Side-chain replacements in a minibinder against a glyoxalase-family protein

This site asks a binder to satisfy polar and charged groups on the target's strands while also covering proline-rich loops and nearby phenylalanines. Hydrogen bonds need precise geometry, and burying a polar group without a partner is costly. The target was a glyoxalase/fosfomycin resistance/dioxygenase domain-containing protein from Rhodobacterales.

Target sequence: MFVAYLKFLGHAAEAFAAYAEIFGGKLETSRFSDIPPGAGAPEPPSEQRNWLLHARLQSFDGGVLMGSDAPPQFADPTEPDGHRQSGVSVPVSRPDAAAAGALFDRLAEGGTVTMPFGETFFAKGFGMCRDRFGTHWMVSAAD

Starting 89-residue minibinder: GFLEFLKEIRKIVKEIAKDPENAPEKGAIQYNRIMYYIYKEGLEDAEKILKAYIRDFKEAVVEGEYEEMIKVLSKMIEALIKLAEKESQ

Predicted structure:
């Protein structure tokens, strides 16, 4: 099993809260600020208080998403936009085109549609978008 | 300080190695802690070491070799400890 590990530039908490609402399931998070000072870690500045050290969303149907925040200077040098997950898309599916379309609309809200949701030669419904947090999605009907 | 922080993480990583099923997730958490400490404190020489190991860490993760990922993380931690010991003298 492969699990996507999403990287954000300070908004992972907002992104995973939205994913928990969209996908459902159990969201577990820890913040860099939750580490006690006696553990040798420095206190983050107040604007980084909500930065996530780690997030895990276990969806009700068994899917898992993980992610964290990181500063831009620790960007992967092969990723032009740093922690914006360029070149990677998370595939998700729903049982039929109506359910997949509804999911697509929620993920695309406030983002950018990169392929409009519709029927293709390989799926009764398929679309691609970049959500408002920078995550790229491929949404398909399983039927 | 940084030296004590790294020694604590080294201990944690040894325990992570005993739990291969959860080792990738737990290893990523420890990597994120080290990265943030270096960033927050502006430790430029430590940053160079961290960046030197990023490619090896990424390669081990992409190939799905979790034991290799733990080895790369451990090597990075030992290099950072050596740096921190030298600077504390």
């Amino acid at each position: 099993m492969f699990v996507a590990y999403l990287k954000f530039l300070g908004h992972a908490a907002e992104a995973f809260a939205a994913y928990a609402e969209i996908f459902g399931g159990k969201l577990e998070t820890s913040r860099f600020s939750d580490i006690p000072p006696g553990a040798g870690a420095p206190e983050p500045p107040s604007e980084q208080r909500n930065w996530l050290l780690h997030a895990r969303l276990q969806s009700f149907d068994g899917g898992v998403l993980m992610g964290s925040d990181a500063p831009p200077q620790f960007a992967d040098p092969t990723e032009p936009d740093g922690h914006r997950q360029s070149g990677v898309s998370v595939p998700v599916s729903r049982p039929d085109a109506a359910a997949a379309g509804a999911l697509f609309d929620r993920l695309a809200e406030g983002g950018t549609v990169t392929m409009p949701f519709g029927e293709t030669f390989f799926a009764k419904g398929f679309g691609m978008c970049r959500d408002r947090f920078g995550t790229h999605w491929m949404v398909s009907a399983a039927d | 300080g940084f030296l004590e922080f790294l020694k604590e993480i080294r201990k944690i990583v040894k325990e992570i190695a005993k739990d291969p099923e959860n080792a990738p997730e737990k290893g990523a958490i420890q990597y994120n802690r080290i990265m943030y400490y270096i960033y927050k404190e502006g430790l430029e020489d430590a940053e160079k070491i961290l960046k030197a190991y990023i490619r090896d860490f990424k390669e081990a993760v992409v190939e799905g070799e979790y034991e290799e990922m733990i080895k790369v993380l451990s090597k990075m931690i030992e290099a950072l400890i050596k740096l921190a010991e030298k600077e504390s003298q």

Every structure and effect described here was computed rather than measured.

Round 1 combined Y37E and Y39E in binder helix 2 and ranked far lower than the start. Y37 had rested on target G40, A41 and P42, while Y39 hydrogen-bonded to target Q48 and touched P71, Q73 and F74. The variant could not be placed reliably. Carboxylates were probably poor substitutes for rings against these largely nonpolar surfaces.

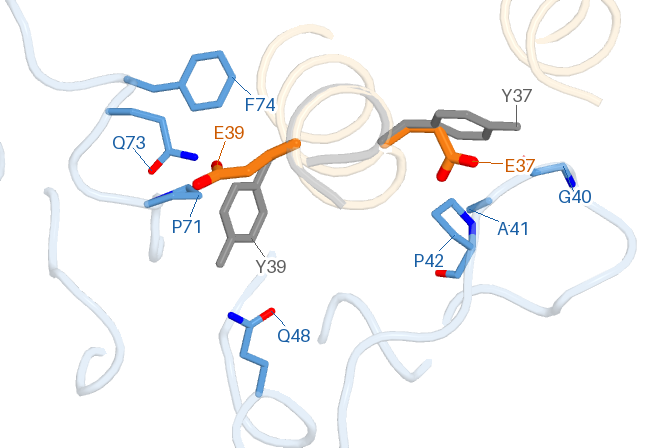
Y37E and Y39E overlaid on the earlier pose near target P42, Q48 and F74, with old side chains gray, new ones orange and target residues blue. Throughout, dashed lines are the polar contacts of just the one model drawn; the description keeps to bonds found in a majority of the models.

In round 2, E25F and K58N were predicted to diminish binding sharply. Binder E25, in helix 2, had hydrogen-bonded to target H54, touched M66 and formed a salt bridge with R56. Binder K58, in helix 3, had paired with target D76. Both charges were removed, and no dependable arrangement emerged.

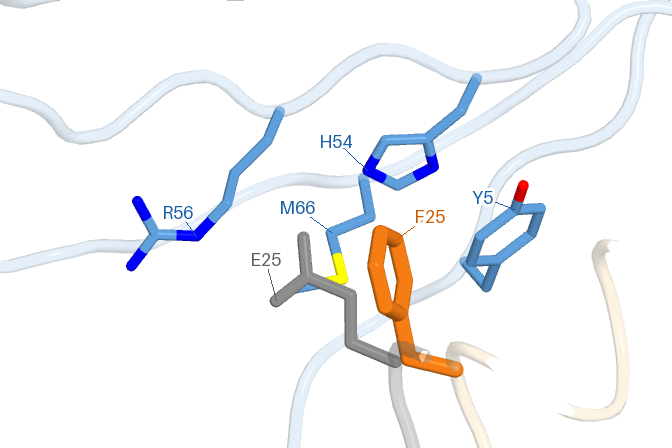
E25F beside target H54, R56 and M66.

Round 3, I29A with E47N, was strongly disfavored by the calculation. I29 in helix 2 had lain against target L53 and H54, and E47 in helix 3 against target F74. Shorter side chains may have left gaps, although the new contacts were uncertain.

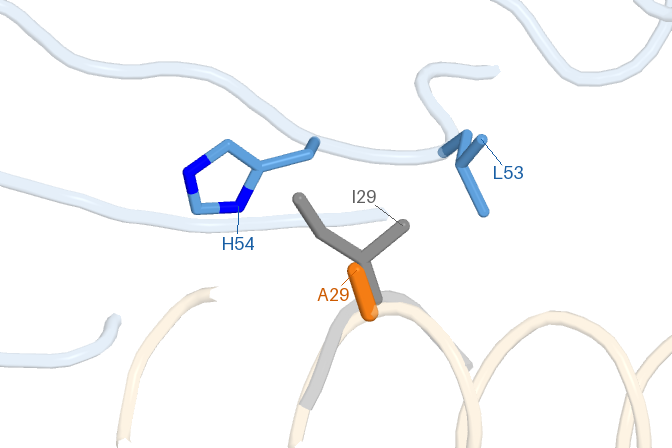
I29A overlaid on the earlier pose at target L53 and H54.

Round 4 introduced E25D and K58M and ranked lower. Aspartate kept the charge but may not have reached target H54 and R56, while methionine could not form the salt bridge to target D76. Without a trustworthy placement, neither explanation could be checked.

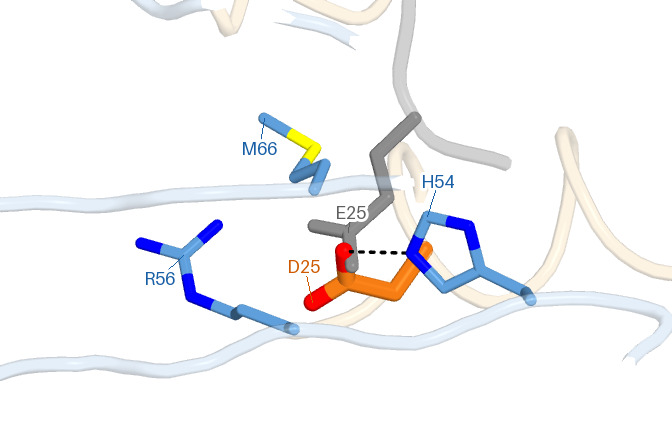
E25D with target H54, R56 and M66.

With E25N and Y39K, the round 5 variant was predicted to bind much more weakly, and its position was unresolved. It lacked both the charge facing target R56 and the ring against target P71 and F74. Either loss could have mattered.

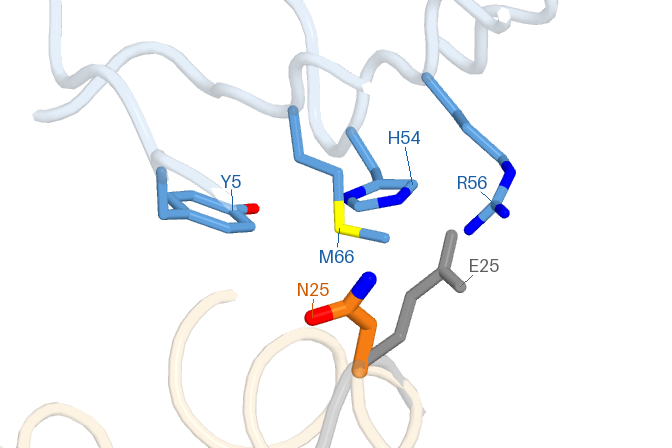
E25N superimposed on the earlier pose near target H54 and R56.

Round 6 tried N32W alone, which ranked far lower. From helix 2, binder N32 had hydrogen-bonded to target Y5, S68 and the L53 backbone while touching target F32. Tryptophan yielded no credible complex, plausibly because its bulky ring could not reproduce that network.

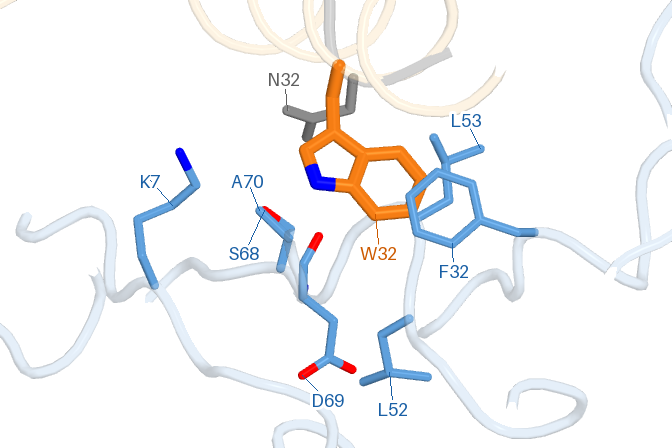
N32W overlaid on the earlier pose among target F32, L53 and S68.

Round 7 tried K40L in helix 2, which was predicted to boost binding greatly. Lysine had touched target P42, P44 and P45 and hydrogen-bonded to the E43 backbone, whereas leucine kept only P42 and P45. Elsewhere, binder Y36 gained target W51, binder Y37 left target G40, and binder K58 left target D76. A nonpolar side chain probably suited the prolines better than a charged one. This became the best design so far.

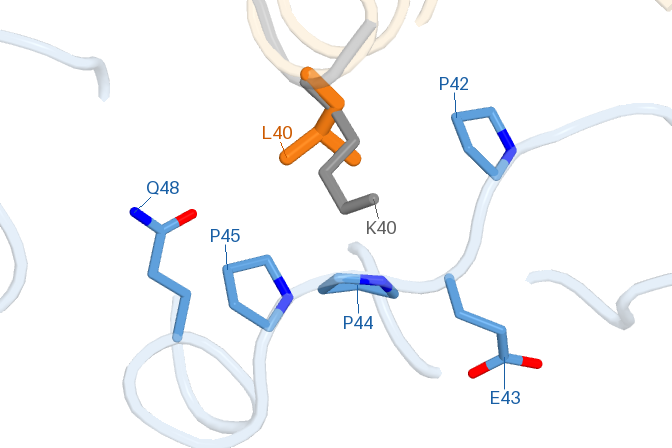
K40L beside target P42, E43, P44 and P45.

In round 8, Y39R was heavily disfavored relative to that design. Arginine can donate hydrogen bonds, but it probably could not match tyrosine's fit between target Q48, P71 and F74. Its own contacts remained undetermined.

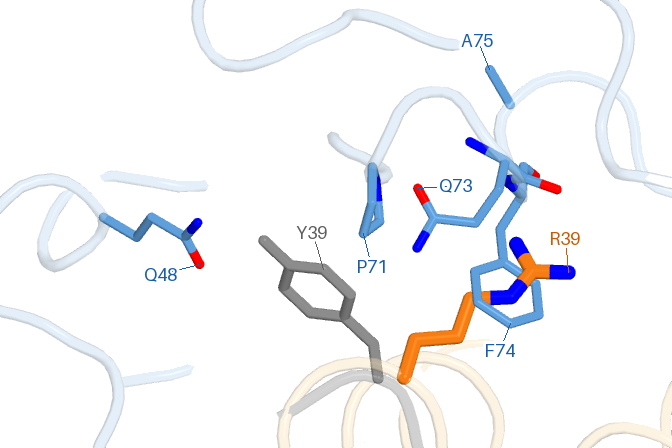
Y39R superimposed on the earlier pose near target Q48, P71 and F74.

Round 9, L50I in helix 3, left the ranking about the same. Leucine had touched target F74, while isoleucine made no lasting contact, suggesting that this touch contributed little. Leucine was retained.

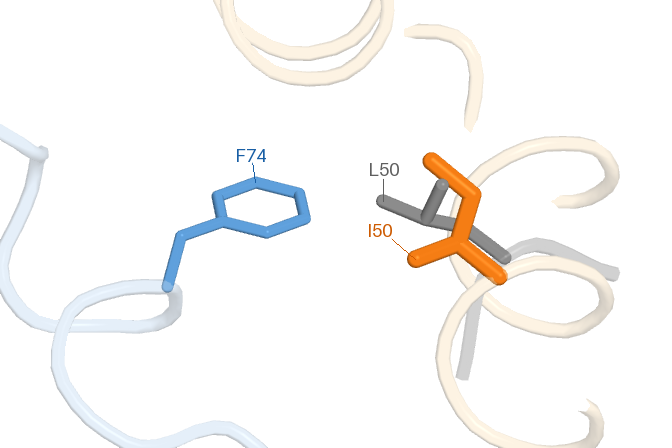
L50I near target F74.

Round 10 paired E47A with K58M, and the variant was predicted to bind more tightly. A47 kept the contact with target F74 without carrying a charge. K58 had by then only grazed target T78, whereas M58 settled against target Y5. Binder Y39 lost its contact with target Q73. Either nonpolar replacement may have suited its aromatic neighbor, and both were carried forward with K40L.

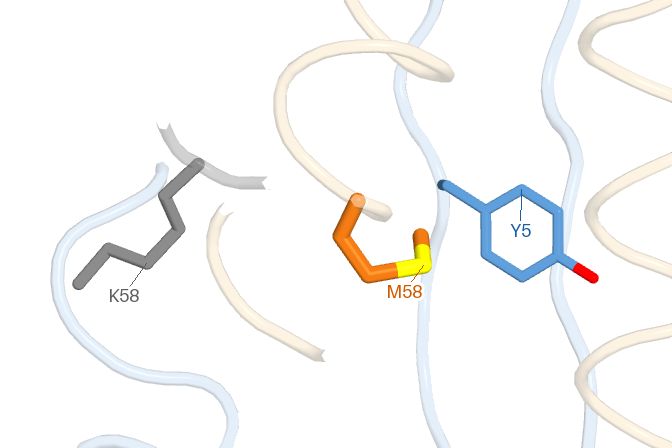
K58M at target Y5, with the old binder overlaid on the new pose.

Round 11 made I29M and K51I, together predicted to diminish binding. M29 kept target H54 but lost L53. In helix 3, K51 had touched target Q73 and F74, while I51 reached only F74. Reduced coverage at either place could explain the decline.

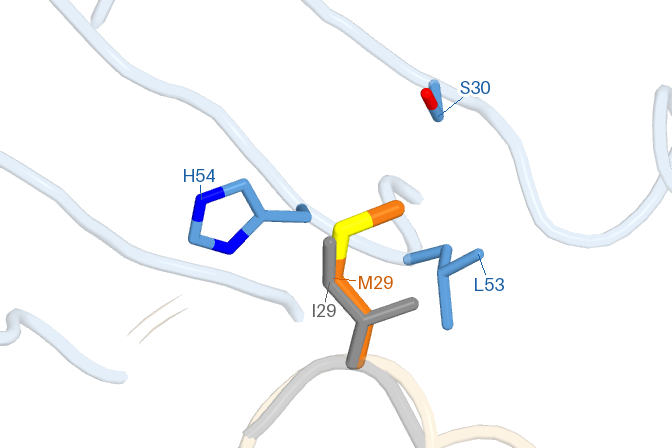
I29M with target S30, L53 and H54.

In round 12, M35E and E41D, both in helix 2, were favored by the calculation. M35 had touched target A70, P71 and F74. E35 gave up A70 but formed a salt bridge with target K7, while D41 only brushed target P42, where E41 had rested. Binder I38 and I54 gained contact with target F74, I54 left target P77, and binder K51 hydrogen-bonded to the target Q73 backbone. The new charge pair was a plausible cause, though it was not isolated. Both replacements joined the best design so far.

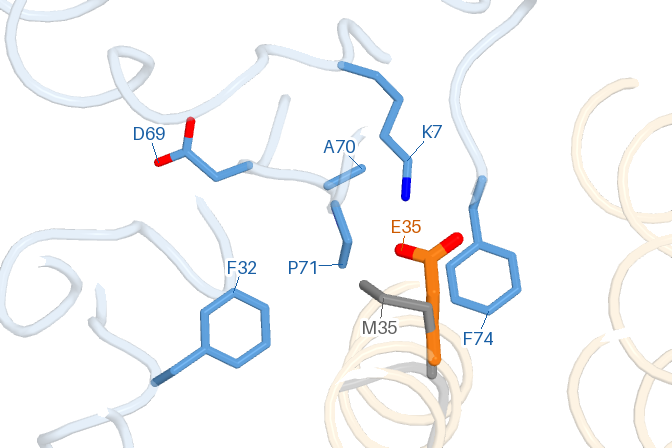
M35E among target K7, A70, P71 and F74.

Round 13, N32A, was predicted to bind far more weakly, with no reliable placement. Binder N32 had by then added target K7 to its hydrogen-bond partners. Since small alanine and large tryptophan both fared badly, lost polar bonds seemed a better explanation than crowding alone.

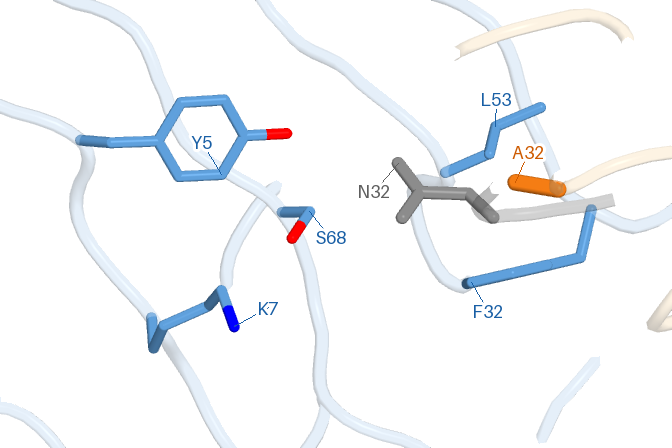
N32A amid target Y5, K7, F32, L53 and S68.

Round 14 combined Y39F with A47E and ranked much lower. F39 kept target P71 and touched Q73 but lacked the hydroxyl that had bonded to Q48. E47 touched target Q73 as well as F74. The missing hydrogen bond, the restored charge, or both may have been responsible.

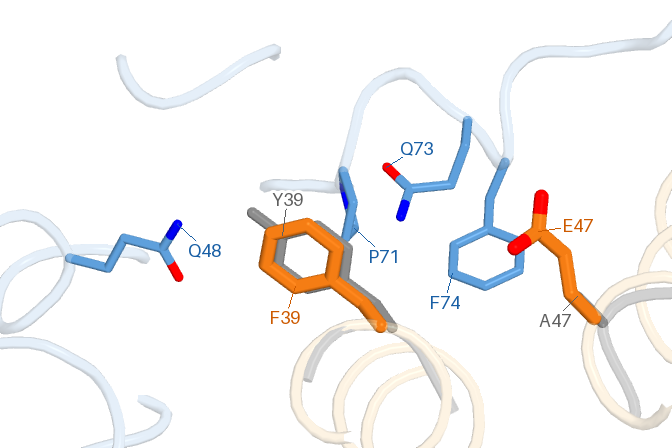
Y39F and A47E near target Q48, P71, Q73 and F74.

For round 15, E25M and R33K were predicted to diminish binding greatly, and the complex was poorly defined. R33 in helix 2 had leaned on target L53, and lysine preserved its charge. Methionine could not supply E25's polar bonds to target H54 and R56, perhaps the larger disruption.

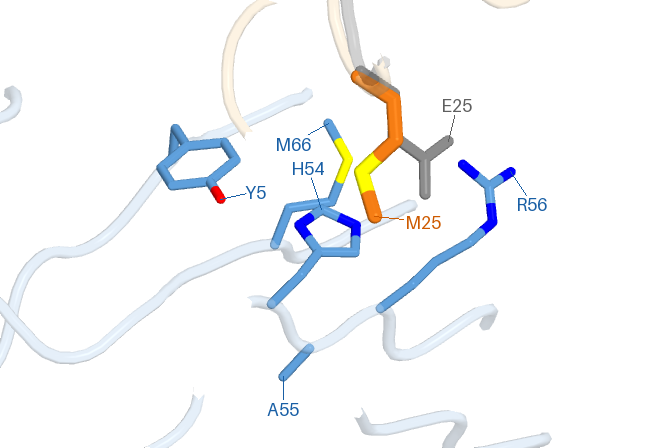
E25M overlaid on the earlier pose by target H54, R56 and M66.

Round 16, E25L with Y37W, was strongly disfavored. Leucine removed the charge opposite target R56, and tryptophan removed the hydroxyl from Y37, which by then hydrogen-bonded to the target G40 backbone. The modelled arrangement was too uncertain to show what replaced those contacts.

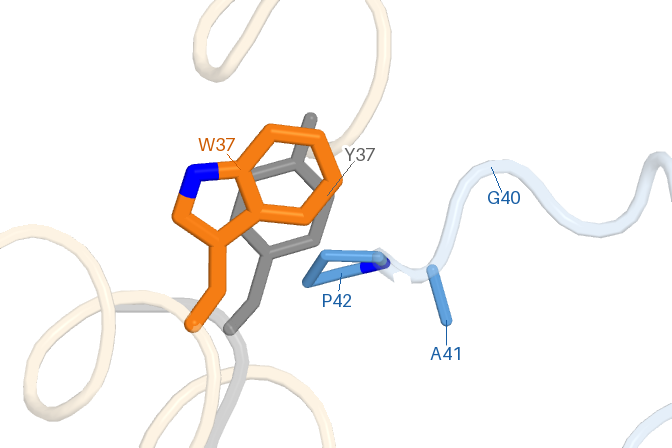
Y37W beside target G40, A41 and P42.

Round 17 brought E35W and Y37D and ranked far lower. W35 spread over target F32, D69, A70, P71 and F74 but lost the salt bridge to K7. D37 abandoned tyrosine's loop contacts and scarcely reached target A41. Binder N32 and M58 also lost target K7, although binder Y39 regained target F74. The added contact apparently did not repay these losses.

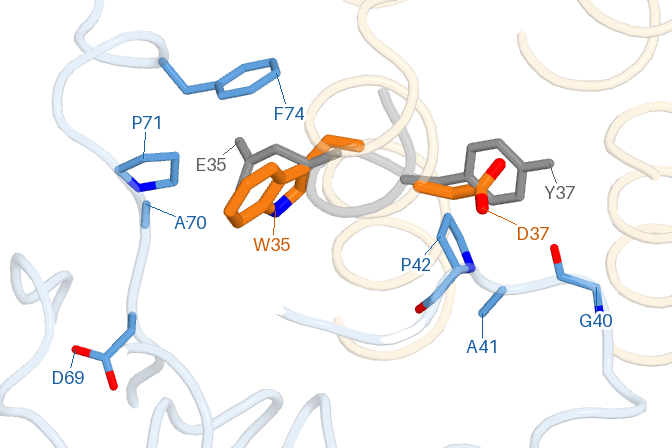
E35W and Y37D with target A41, P42, P71 and F74.

In round 18, A28V and N32S gave a variant predicted to bind much more weakly. A28 in helix 2 had sat against target Y5. Valine may have crowded that spot, and serine was probably too short to span asparagine's partners, but no firm placement was available to confirm either.

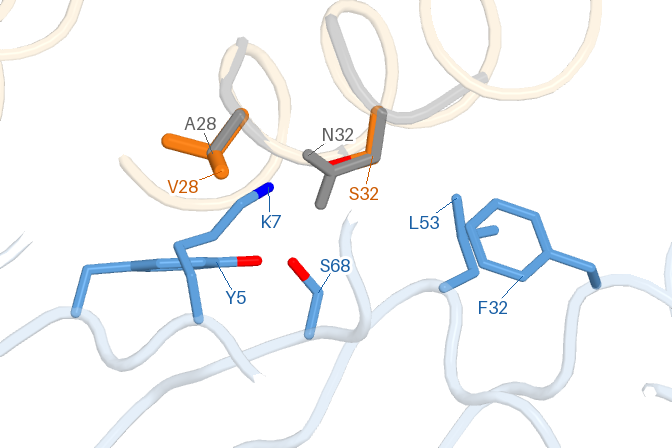
A28V and N32S near target Y5, K7 and S68.

The best design overall came from round 12 and ranked far higher than the start. It carried M35E, K40L, E41D, E47A and K58M.

Final sequence: GFLEFLKEIRKIVKEIAKDPENAPEKGAIQYNRIEYYIYLDGLEDAAKILKAYIRDFMEAVVEGEYEEMIKVLSKMIEALIKLAEKESQ

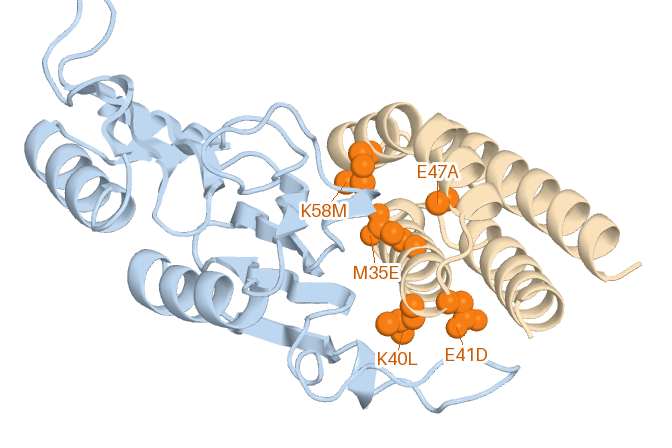
The final complex, with the target pale blue, the binder pale orange and side chains that differ from the start as orange spheres.

For this target, the predictions favor a polar core on binder helix 2. Asparagine at 32 links target Y5, K7, S68 and the L53 backbone, and tyrosine at 39 bonds to target Q48 while covering P71. Single replacements support both choices. Paired replacements point to glutamate at 25 for target H54 and R56, and glutamate at 35 for target K7.

Around that core, the predictions favor nonpolar coverage, most clearly leucine at 40 against the target's prolines. With less direct evidence, they favor isoleucine at 29, tyrosine at 37 along the target loop, alanine at 47 by target F74, and methionine at 58 by target Y5. Binder Y36 also sits in the interface but was never varied. The calculations argue against resizing position 32, shortening or neutralizing E25, and trading the tyrosines at 37 and 39 for charged side chains.